Designing a minibinder against an arrestin-like domain

A beta sheet poses two chemical problems for a binder: its edge offers backbone groups that need hydrogen-bond partners, while its face mixes greasy side chains with charged ones. Here the sheet belongs to an arrestin-like N-terminal domain-containing protein from Anaerolineae, and the binder has 70 residues. All structures and outcomes below are computed predictions, untested by experiment.

Target: MSGTHYFEVTTPVSPPLKGGITAEILEEGKPTNYIIRSDKDWSVKVDWFLEGALTDCICGNWCLHLYMESIGPGPEFVLPYGEVRVPLEPCGDGRYSYEIKVRPGTVRPEHCSVPYKLVVALTYRTPVCDKPGPMAGFCELPIIQFYESDKQGT

Starting binder: GKEEEEMLRMQFSIVARILAKELGLDVEKIVKKAREKLEEKKDEPVTSKVVKQALKEVFAGEGYILLTNN

The predicted pose of the binder on its target:
């Protein structure tokens, strides 16, 4: 009777998987002073990277959400509506970018009096089976506030 | 100051909750672990760097490599 033969799989440890994530708030394509016009388009441009010995072996999708949480009682938003998926490119340069565009009026006038905490959340999903994988990320932004334009002084 | 430290602790809790929800983890358990991890660092000033390191350690314990803006 032949027996079962096993082998052990080890992974390379050097250089290890690592990466980073940054984000920037844009108003009309330019950096902002963190007091944002609620009645105009604004966006969050997110940049991230992955590097290490195994990066060429990793396929799947990055998923992004922007969380906007009022400080105190108030509304919470998860943006964009719908799913952001950015494919991993194992033969690429390991760098990724996405601009989360926020439509005018997402923050209603009655919600402009409170500050907001913004957090970008990044997750990874495996190819084919679309399961959560062992990579995640976050990026905090400064506390922001919204205002409406002055209708009389516009 | 005390107000800056309280703001960082609140923001830390918000981030821990968000990430736990995104990853399908037990939110209350993860927030508790995050709070405990920060308490382990009680002899260090509460800074953004200390908070990020605490989060990395909590989520590493859950099997995740956590990317941040370091």
């Amino acid at each position: 009777m032949s027996g079962t033969h096993y082998f052990e799989v080890t992974t390379p440890v050097s250089p290890p998987l690592k990466g980073g994530i940054t984000a920037e708030i844009l108003e009309e394509g330019k950096p902002t002073n963190y007091i944002i016009r609620s009645d105009k388009d604004w966006s969050v441009k997110v940049d991230w990277f992955l590097e290490g010995a195994l990066t060429d072996c990793i396929c799947g999708n990055w998923c992004l959400h922007l969380y906007m949480e009022s400080i105190g009682p108030g509304p919470e938003f998860v943006l964009p509506y719908g799913e952001v998926r950015v494919p991993l490119e194992p033969c690429g340069d390991g760098r990724y970018s996405y601009e989360i565009k926020v439509r005018p009026g997402t923050v209603r006038p009655e919600h402009c009096s409170v500050p907001y905490k913004l957090v970008v959340a990044l997750t990874y999903r495996t190819p084919v089976c679309d399961k959560p994988g062992p990579m995640a990320g976050f990026c905090e932004l400064p506390i922001i506030q919204f205002y409406e334009s002055d209708k009389q002084g516009t | 100051g005390k107000e800056e430290e309280e703001m960082l602790r609140m923001q830390f809790s918000i981030v821990a909750r968000i990430l736990a929800k995104e990853l399908g983890l037990d939110v209350e358990k993860i927030v508790k672990k995050a709070r405990e991890k920060l308490e382990e660092k009680k002899d260090e000033p509460v800074t953004s760097k200390v908070v990020k390191q605490a989060l990395k350690e909590v989520f590493a314990g859950e099997g995740y490599i956590l990317l941040t803006n370091n």

The binder's short strand pairs with the target's backbone at Pro134, Ala136 and Phe138. Its first helix crosses the target's Tyr67, Val119 and Phe138, and its third helix also reaches Phe138. Every swap is made in the current lead, initially this starting binder.

The binder bearing Leu55Ala is predicted to engage the target about as tightly as the current lead. Alanine still touches the target's Phe138 from the third helix, so leucine's extra bulk appears dispensable. The lead stays.

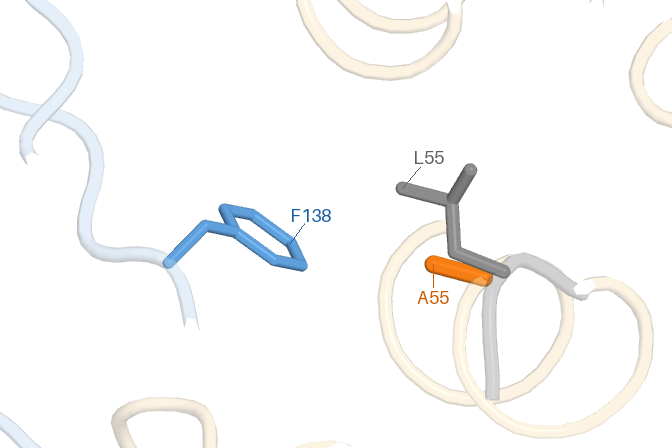
Leu55Ala beside the target's Phe138, with the old side chain gray, the new one orange and target residues blue. Throughout, dashed lines are the polar contacts of just the one model drawn; a bond that most other predictions lack is treated as absent in the text.

Leu67Lys seems, in the prediction, to hurt binding badly. The strand's leucine lies against the target's Gly19 and Gly20, and with lysine no reliable complex emerges. Glycines leave a close-fitting surface that probably cannot compensate a buried charge.

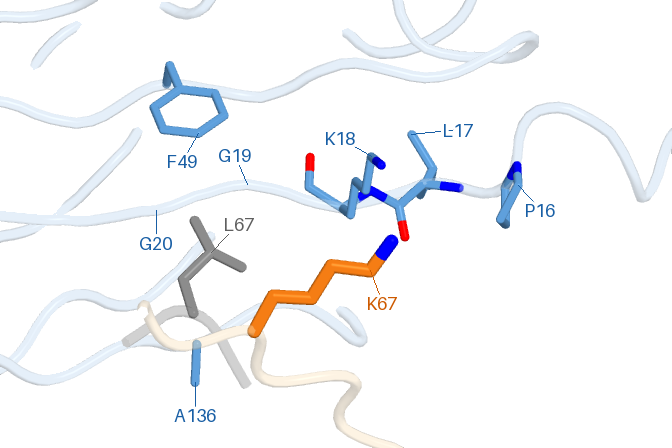
Leu67Lys laid onto the earlier pose, near the target's Gly19, Gly20 and Phe49.

Next is Glu22Asp/Tyr64Thr/Ile65Trp, a far looser binder by prediction. The shorter aspartate keeps a hydrogen bond to the target's His65 but loses Tyr67. Threonine trades the target's Gly133 for Met135, and tryptophan spreads onto Lys18, Leu50 and Met135. Meanwhile, the binder's Thr68 and Asn69 lose their backbone bonds to the target's Ile21. The tail may be displaced, though no single swap can be blamed.

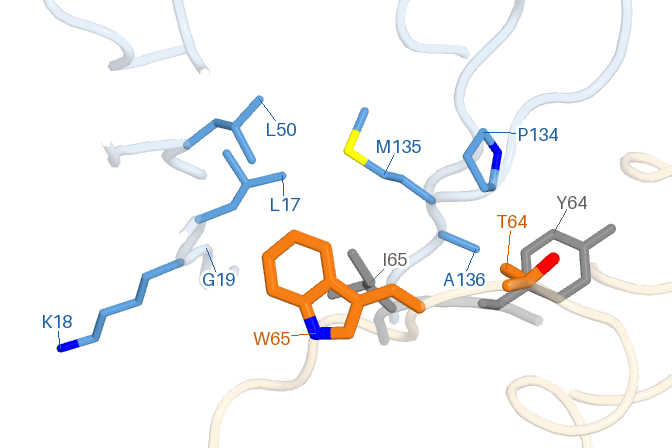
Ile65Trp and Tyr64Thr near the target's Leu17, Pro134 and Met135.

Ile65Ala diminishes the modelled affinity. The strand keeps its backbone bonds, but alanine cannot reach the target's Leu17 as isoleucine does. Side-chain packing evidently adds to what strand pairing provides.

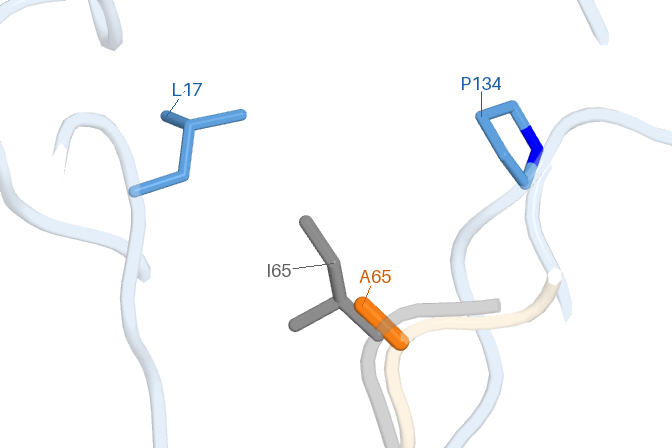
Ile65Ala with the target's Leu17 and Pro134.

Val15Glu/Leu19Glu/Glu22Met is expected to bind much more weakly, and it yields no trustworthy placement. In the lead, Val15 and Leu19 cover the target's Phe138, while Glu22 hydrogen-bonds to His65 and Tyr67. Putting carboxylates on a greasy face is a plausible cause, although the swaps are not separated.

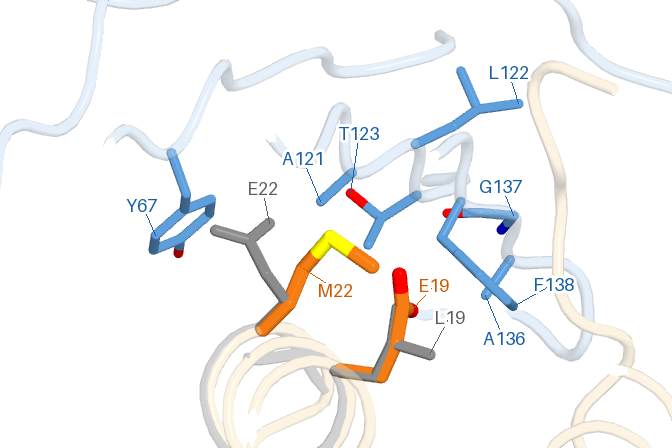
Glu22Met and Leu19Glu laid onto the earlier pose, near the target's Tyr67, Ala121 and Phe138.

With Leu66Phe, the binder is predicted to grip far less tightly than the current lead. Leucine fits across the target's Ala136, Gly137 and Phe138. The ring misses Gly137, and the binder's Val15 loses the target's Val119, suggesting that the added bulk disturbs the fit.

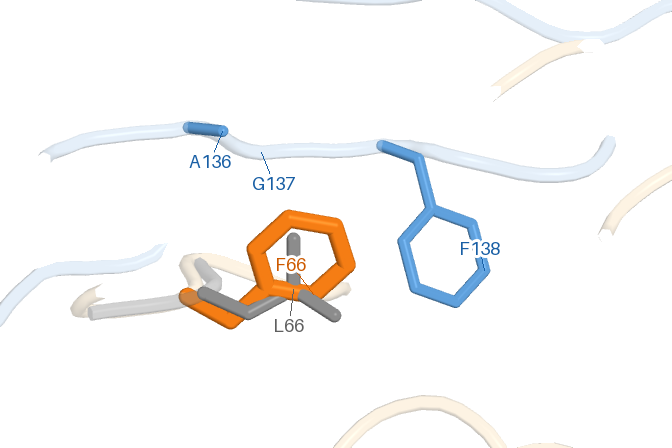
Leu66Phe over the target's Ala136, Gly137 and Phe138.

At the same position, Leu66Ala greatly harms computed binding, leaving no dependable complex. Alanine presumably underfills the space that phenylalanine crowds, so both size and shape seem to matter here.

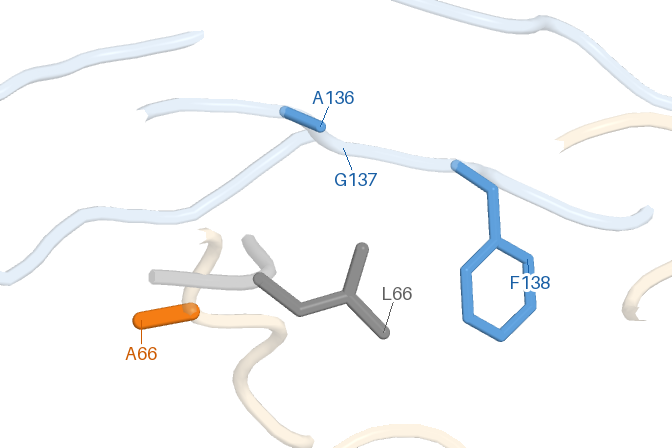
Leu66Ala laid onto the earlier pose, over the target's Ala136, Gly137 and Phe138.

Ser48Asp gives a binder modelled as roughly equal to the current lead. This third-helix serine has no lasting target contact, whereas aspartate sits near the target's Glu140. Any repulsion seems tolerable, perhaps because water screens it. The starting binder remains the lead.

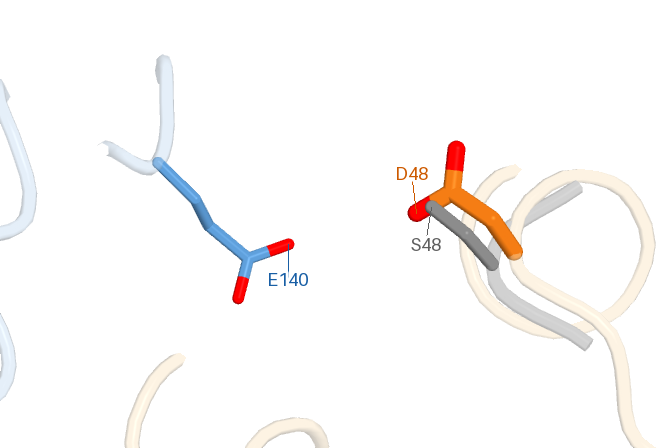
Ser48Asp near the target's Glu140.

Phe12Leu enhances predicted affinity and becomes the current lead. Neither side chain steadily touches the target, so the contacts do not explain the gain. Better packing of the first helix within the binder is one possibility.

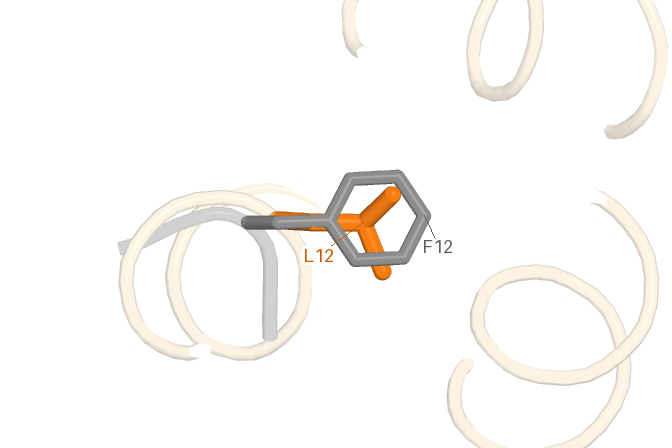
Phe12Leu, with no target residue close enough to draw.

All told, Ile18Trp is expected to bind more weakly. From the first helix, isoleucine spans the target's Tyr67 and Val119, but tryptophan retains only Tyr67. The binder's Glu22 also loses the target's Ala121, as though the large ring shifts the helix.

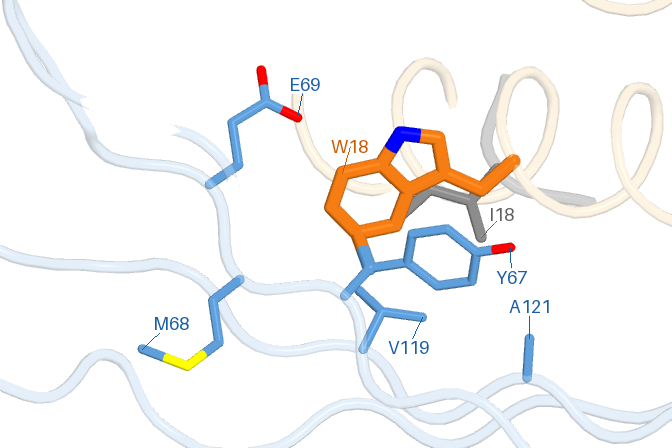
Ile18Trp among the target's Tyr67, Val119 and Ala121.

The binder bearing Met7Phe/Ile14Asn/Ile18Tyr holds the target less tightly in the model. Phenylalanine adds contact with the target's Lys117, while asparagine gives up that residue and only grazes Glu69. Tyrosine keeps isoleucine's partners and hydrogen-bonds to the target's Glu69, yet the binder's Glu22 again leaves Ala121. A ring at 18 may fit poorly, but the other swaps could contribute.

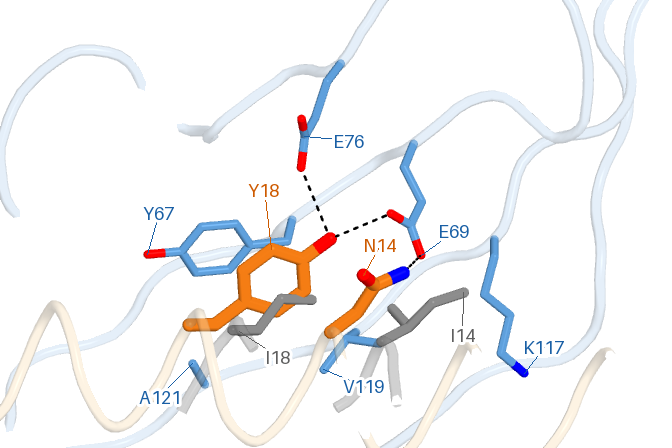
Ile18Tyr and Ile14Asn near the target's Tyr67, Glu69, Lys117 and Val119.

Ile14Arg/Ser48Glu/Lys52His is predicted to help binding and becomes the current lead, with Leu12 retained. Like isoleucine, arginine leans on the target's Lys117, despite their shared charge, and it adds Val119 packing and a salt bridge to Glu140. Histidine settles against the target's Phe138, which lysine only brushes, while Glu48 makes no steady contact. The binder's Gln11 moves to the target's Glu140, and Val15 withdraws from Val119 and Glu140. The salt bridge and ring packing are plausible contributors, though neither is tested alone.

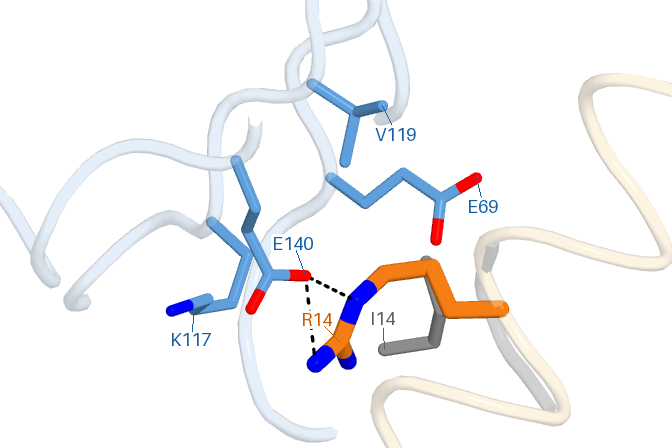
Ile14Arg among the target's Glu69, Lys117, Val119 and Glu140.

Ile18Ala produces a far looser binder in the calculation. Alanine touches the target's Tyr67 but not Val119, and the binder's Val15 returning to Val119 does not make up for it. Taken with the aromatic variants, this suggests that position 18 suits a medium, branched side chain.

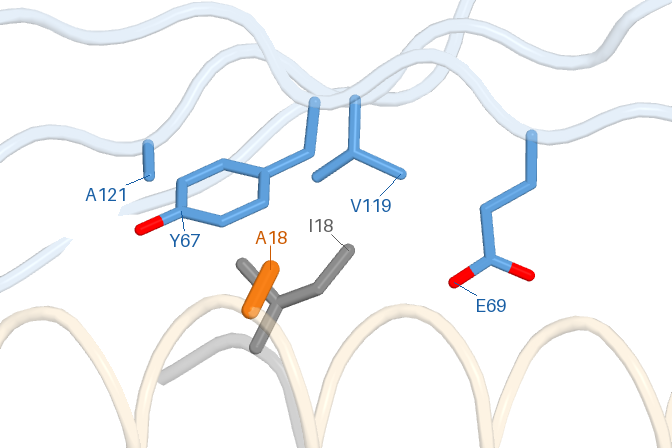
Ile18Ala with the target's Tyr67, Val119 and Ala121.

Glu22Leu leaves modelled affinity about intact, and the lead is unchanged. Leucine gives up the hydrogen bonds to the target's His65 and Tyr67 but still rests against both, and trades Ala121 for Thr123. Nonpolar contact can apparently stand in for those bonds.

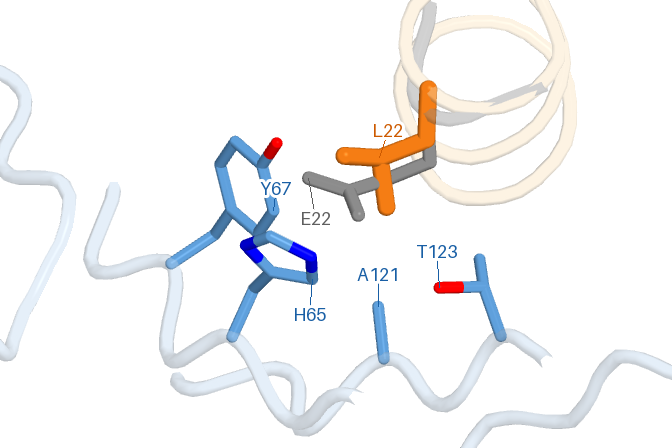
Glu22Leu beside the target's His65, Tyr67, Ala121 and Thr123.

His52Val/Leu55Phe/Leu67Thr is computed to bind much more weakly. Valine loses the target's Phe138, while the new phenylalanine keeps touching it. Threonine preserves strand pairing and adds a hydrogen bond to the backbone of the target's Ala136, but loses Gly20. The binder's Leu66 also slips off Gly137. Lost packing may outweigh the new bond, with the blame undivided among the swaps.

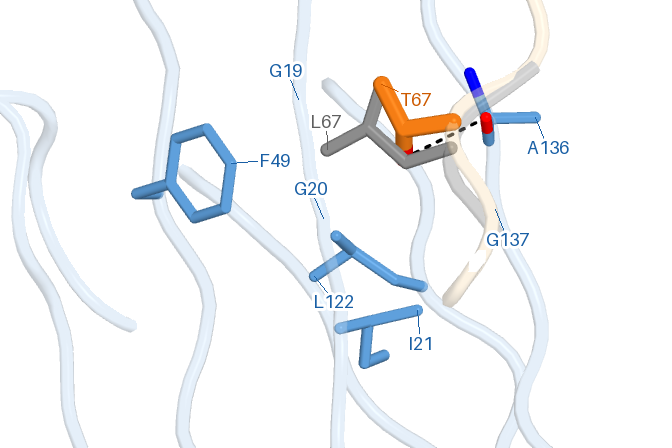
Leu67Thr near the target's Gly19, Gly20 and Ala136.

Arg14Ser/Leu19Phe/Leu23Phe is predicted to engage far less tightly than the current lead. Serine hydrogen-bonds to the target's Glu69 but forfeits the Glu140 salt bridge. Phe19 spreads from the target's Phe138 across to Ala121 and Thr123, while Phe23 loses Thr123. The binder's Glu22 stops packing against His65 and Ala121, and Leu66 leaves Gly137, so the rings may be crowding out their neighbours.

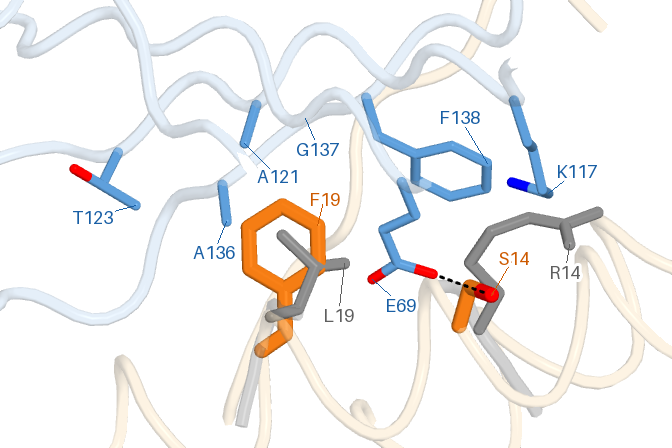
Leu19Phe and Arg14Ser near the target's Glu69, Lys117, Ala121 and Phe138.

Leu23Val/Leu55Phe/Asn69Val sharply hurts expected binding. The shorter Val23 scarcely reaches the target's Thr123 and Ala136, Phe55 stays on Phe138, and Val69 firms up the tail's faint contact with Thr22 and Cys139. The binder's Leu66 loses Gly137, as it does in the other Phe55 variant. That casts suspicion on the ring without isolating it.

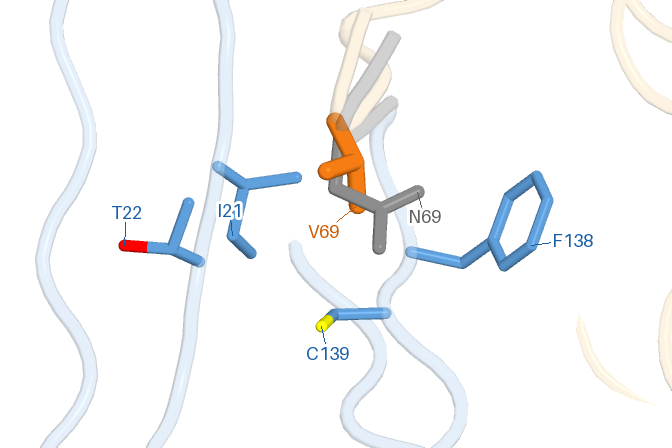
Asn69Val beside the target's Ile21, Thr22, Phe138 and Cys139.

Arg17Met/Leu66Glu/Asn69Arg is a much looser binder by prediction, with no credible docked arrangement. It removes the arginine that pairs with the target's Glu69, puts a charge where Leu66 covers Ala136 through Phe138, and enlarges a loosely held tail residue. Given the earlier swaps at 66, the glutamate is the likeliest cause, though unproven.

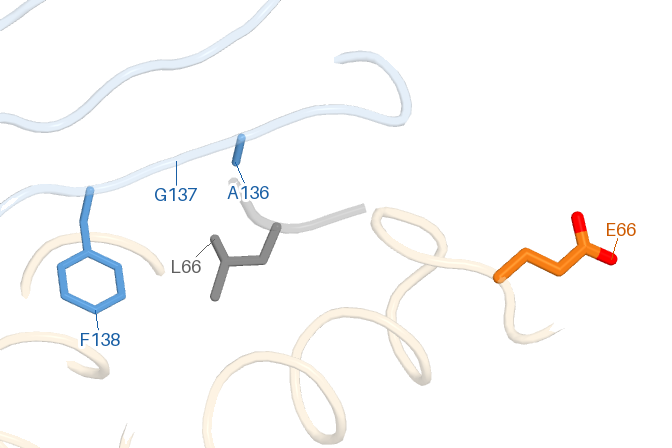
Leu66Glu laid onto the earlier pose, over the target's Ala136, Gly137 and Phe138.

The best design overall carries Phe12Leu/Ile14Arg/Ser48Glu/Lys52His. Its interface is modelled with confidence, and it is predicted to bind far better than the starting binder.

Final binder: GKEEEEMLRMQLSRVARILAKELGLDVEKIVKKAREKLEEKKDEPVTEKVVHQALKEVFAGEGYILLTNN

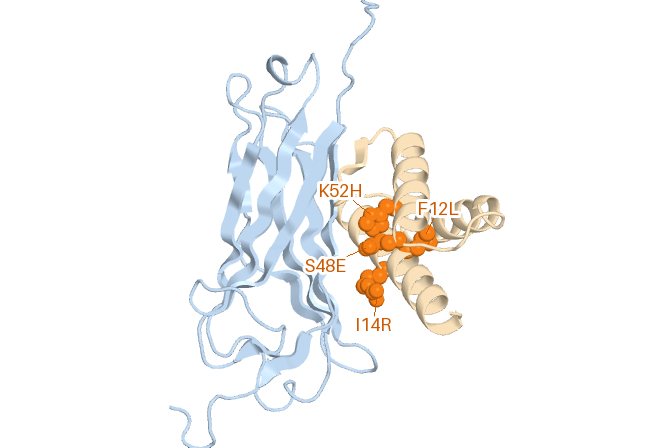
The final complex, with the target pale blue, the binder pale orange and the side chains changed from the start as orange spheres.

For this target, the predictions favor a backbone-paired strand with closely fitted aliphatic side chains: Ile65 against the target's Leu17, Leu66 across Ala136 to Phe138, and Leu67 on Gly19 and Gly20. The first helix should offer Ile18 to the target's Tyr67 and Val119. Its Val15, Leu19 and Leu23 are probably best kept as well, though they change only in combinations.

Around that core, the favored design pairs Arg14 and Arg17 with the target's Glu140 and Glu69, rests His52 on Phe138, and has Leu12 away from the interface. Binder position 22 accepts glutamate or leucine, 55 tolerates alanine, and 48 tolerates an acid. The predictions argue against charges on the greasy core, alanine at 18, 65 or 66, and aromatic rings at 18 or 66, where a snug fit appears to matter more than size.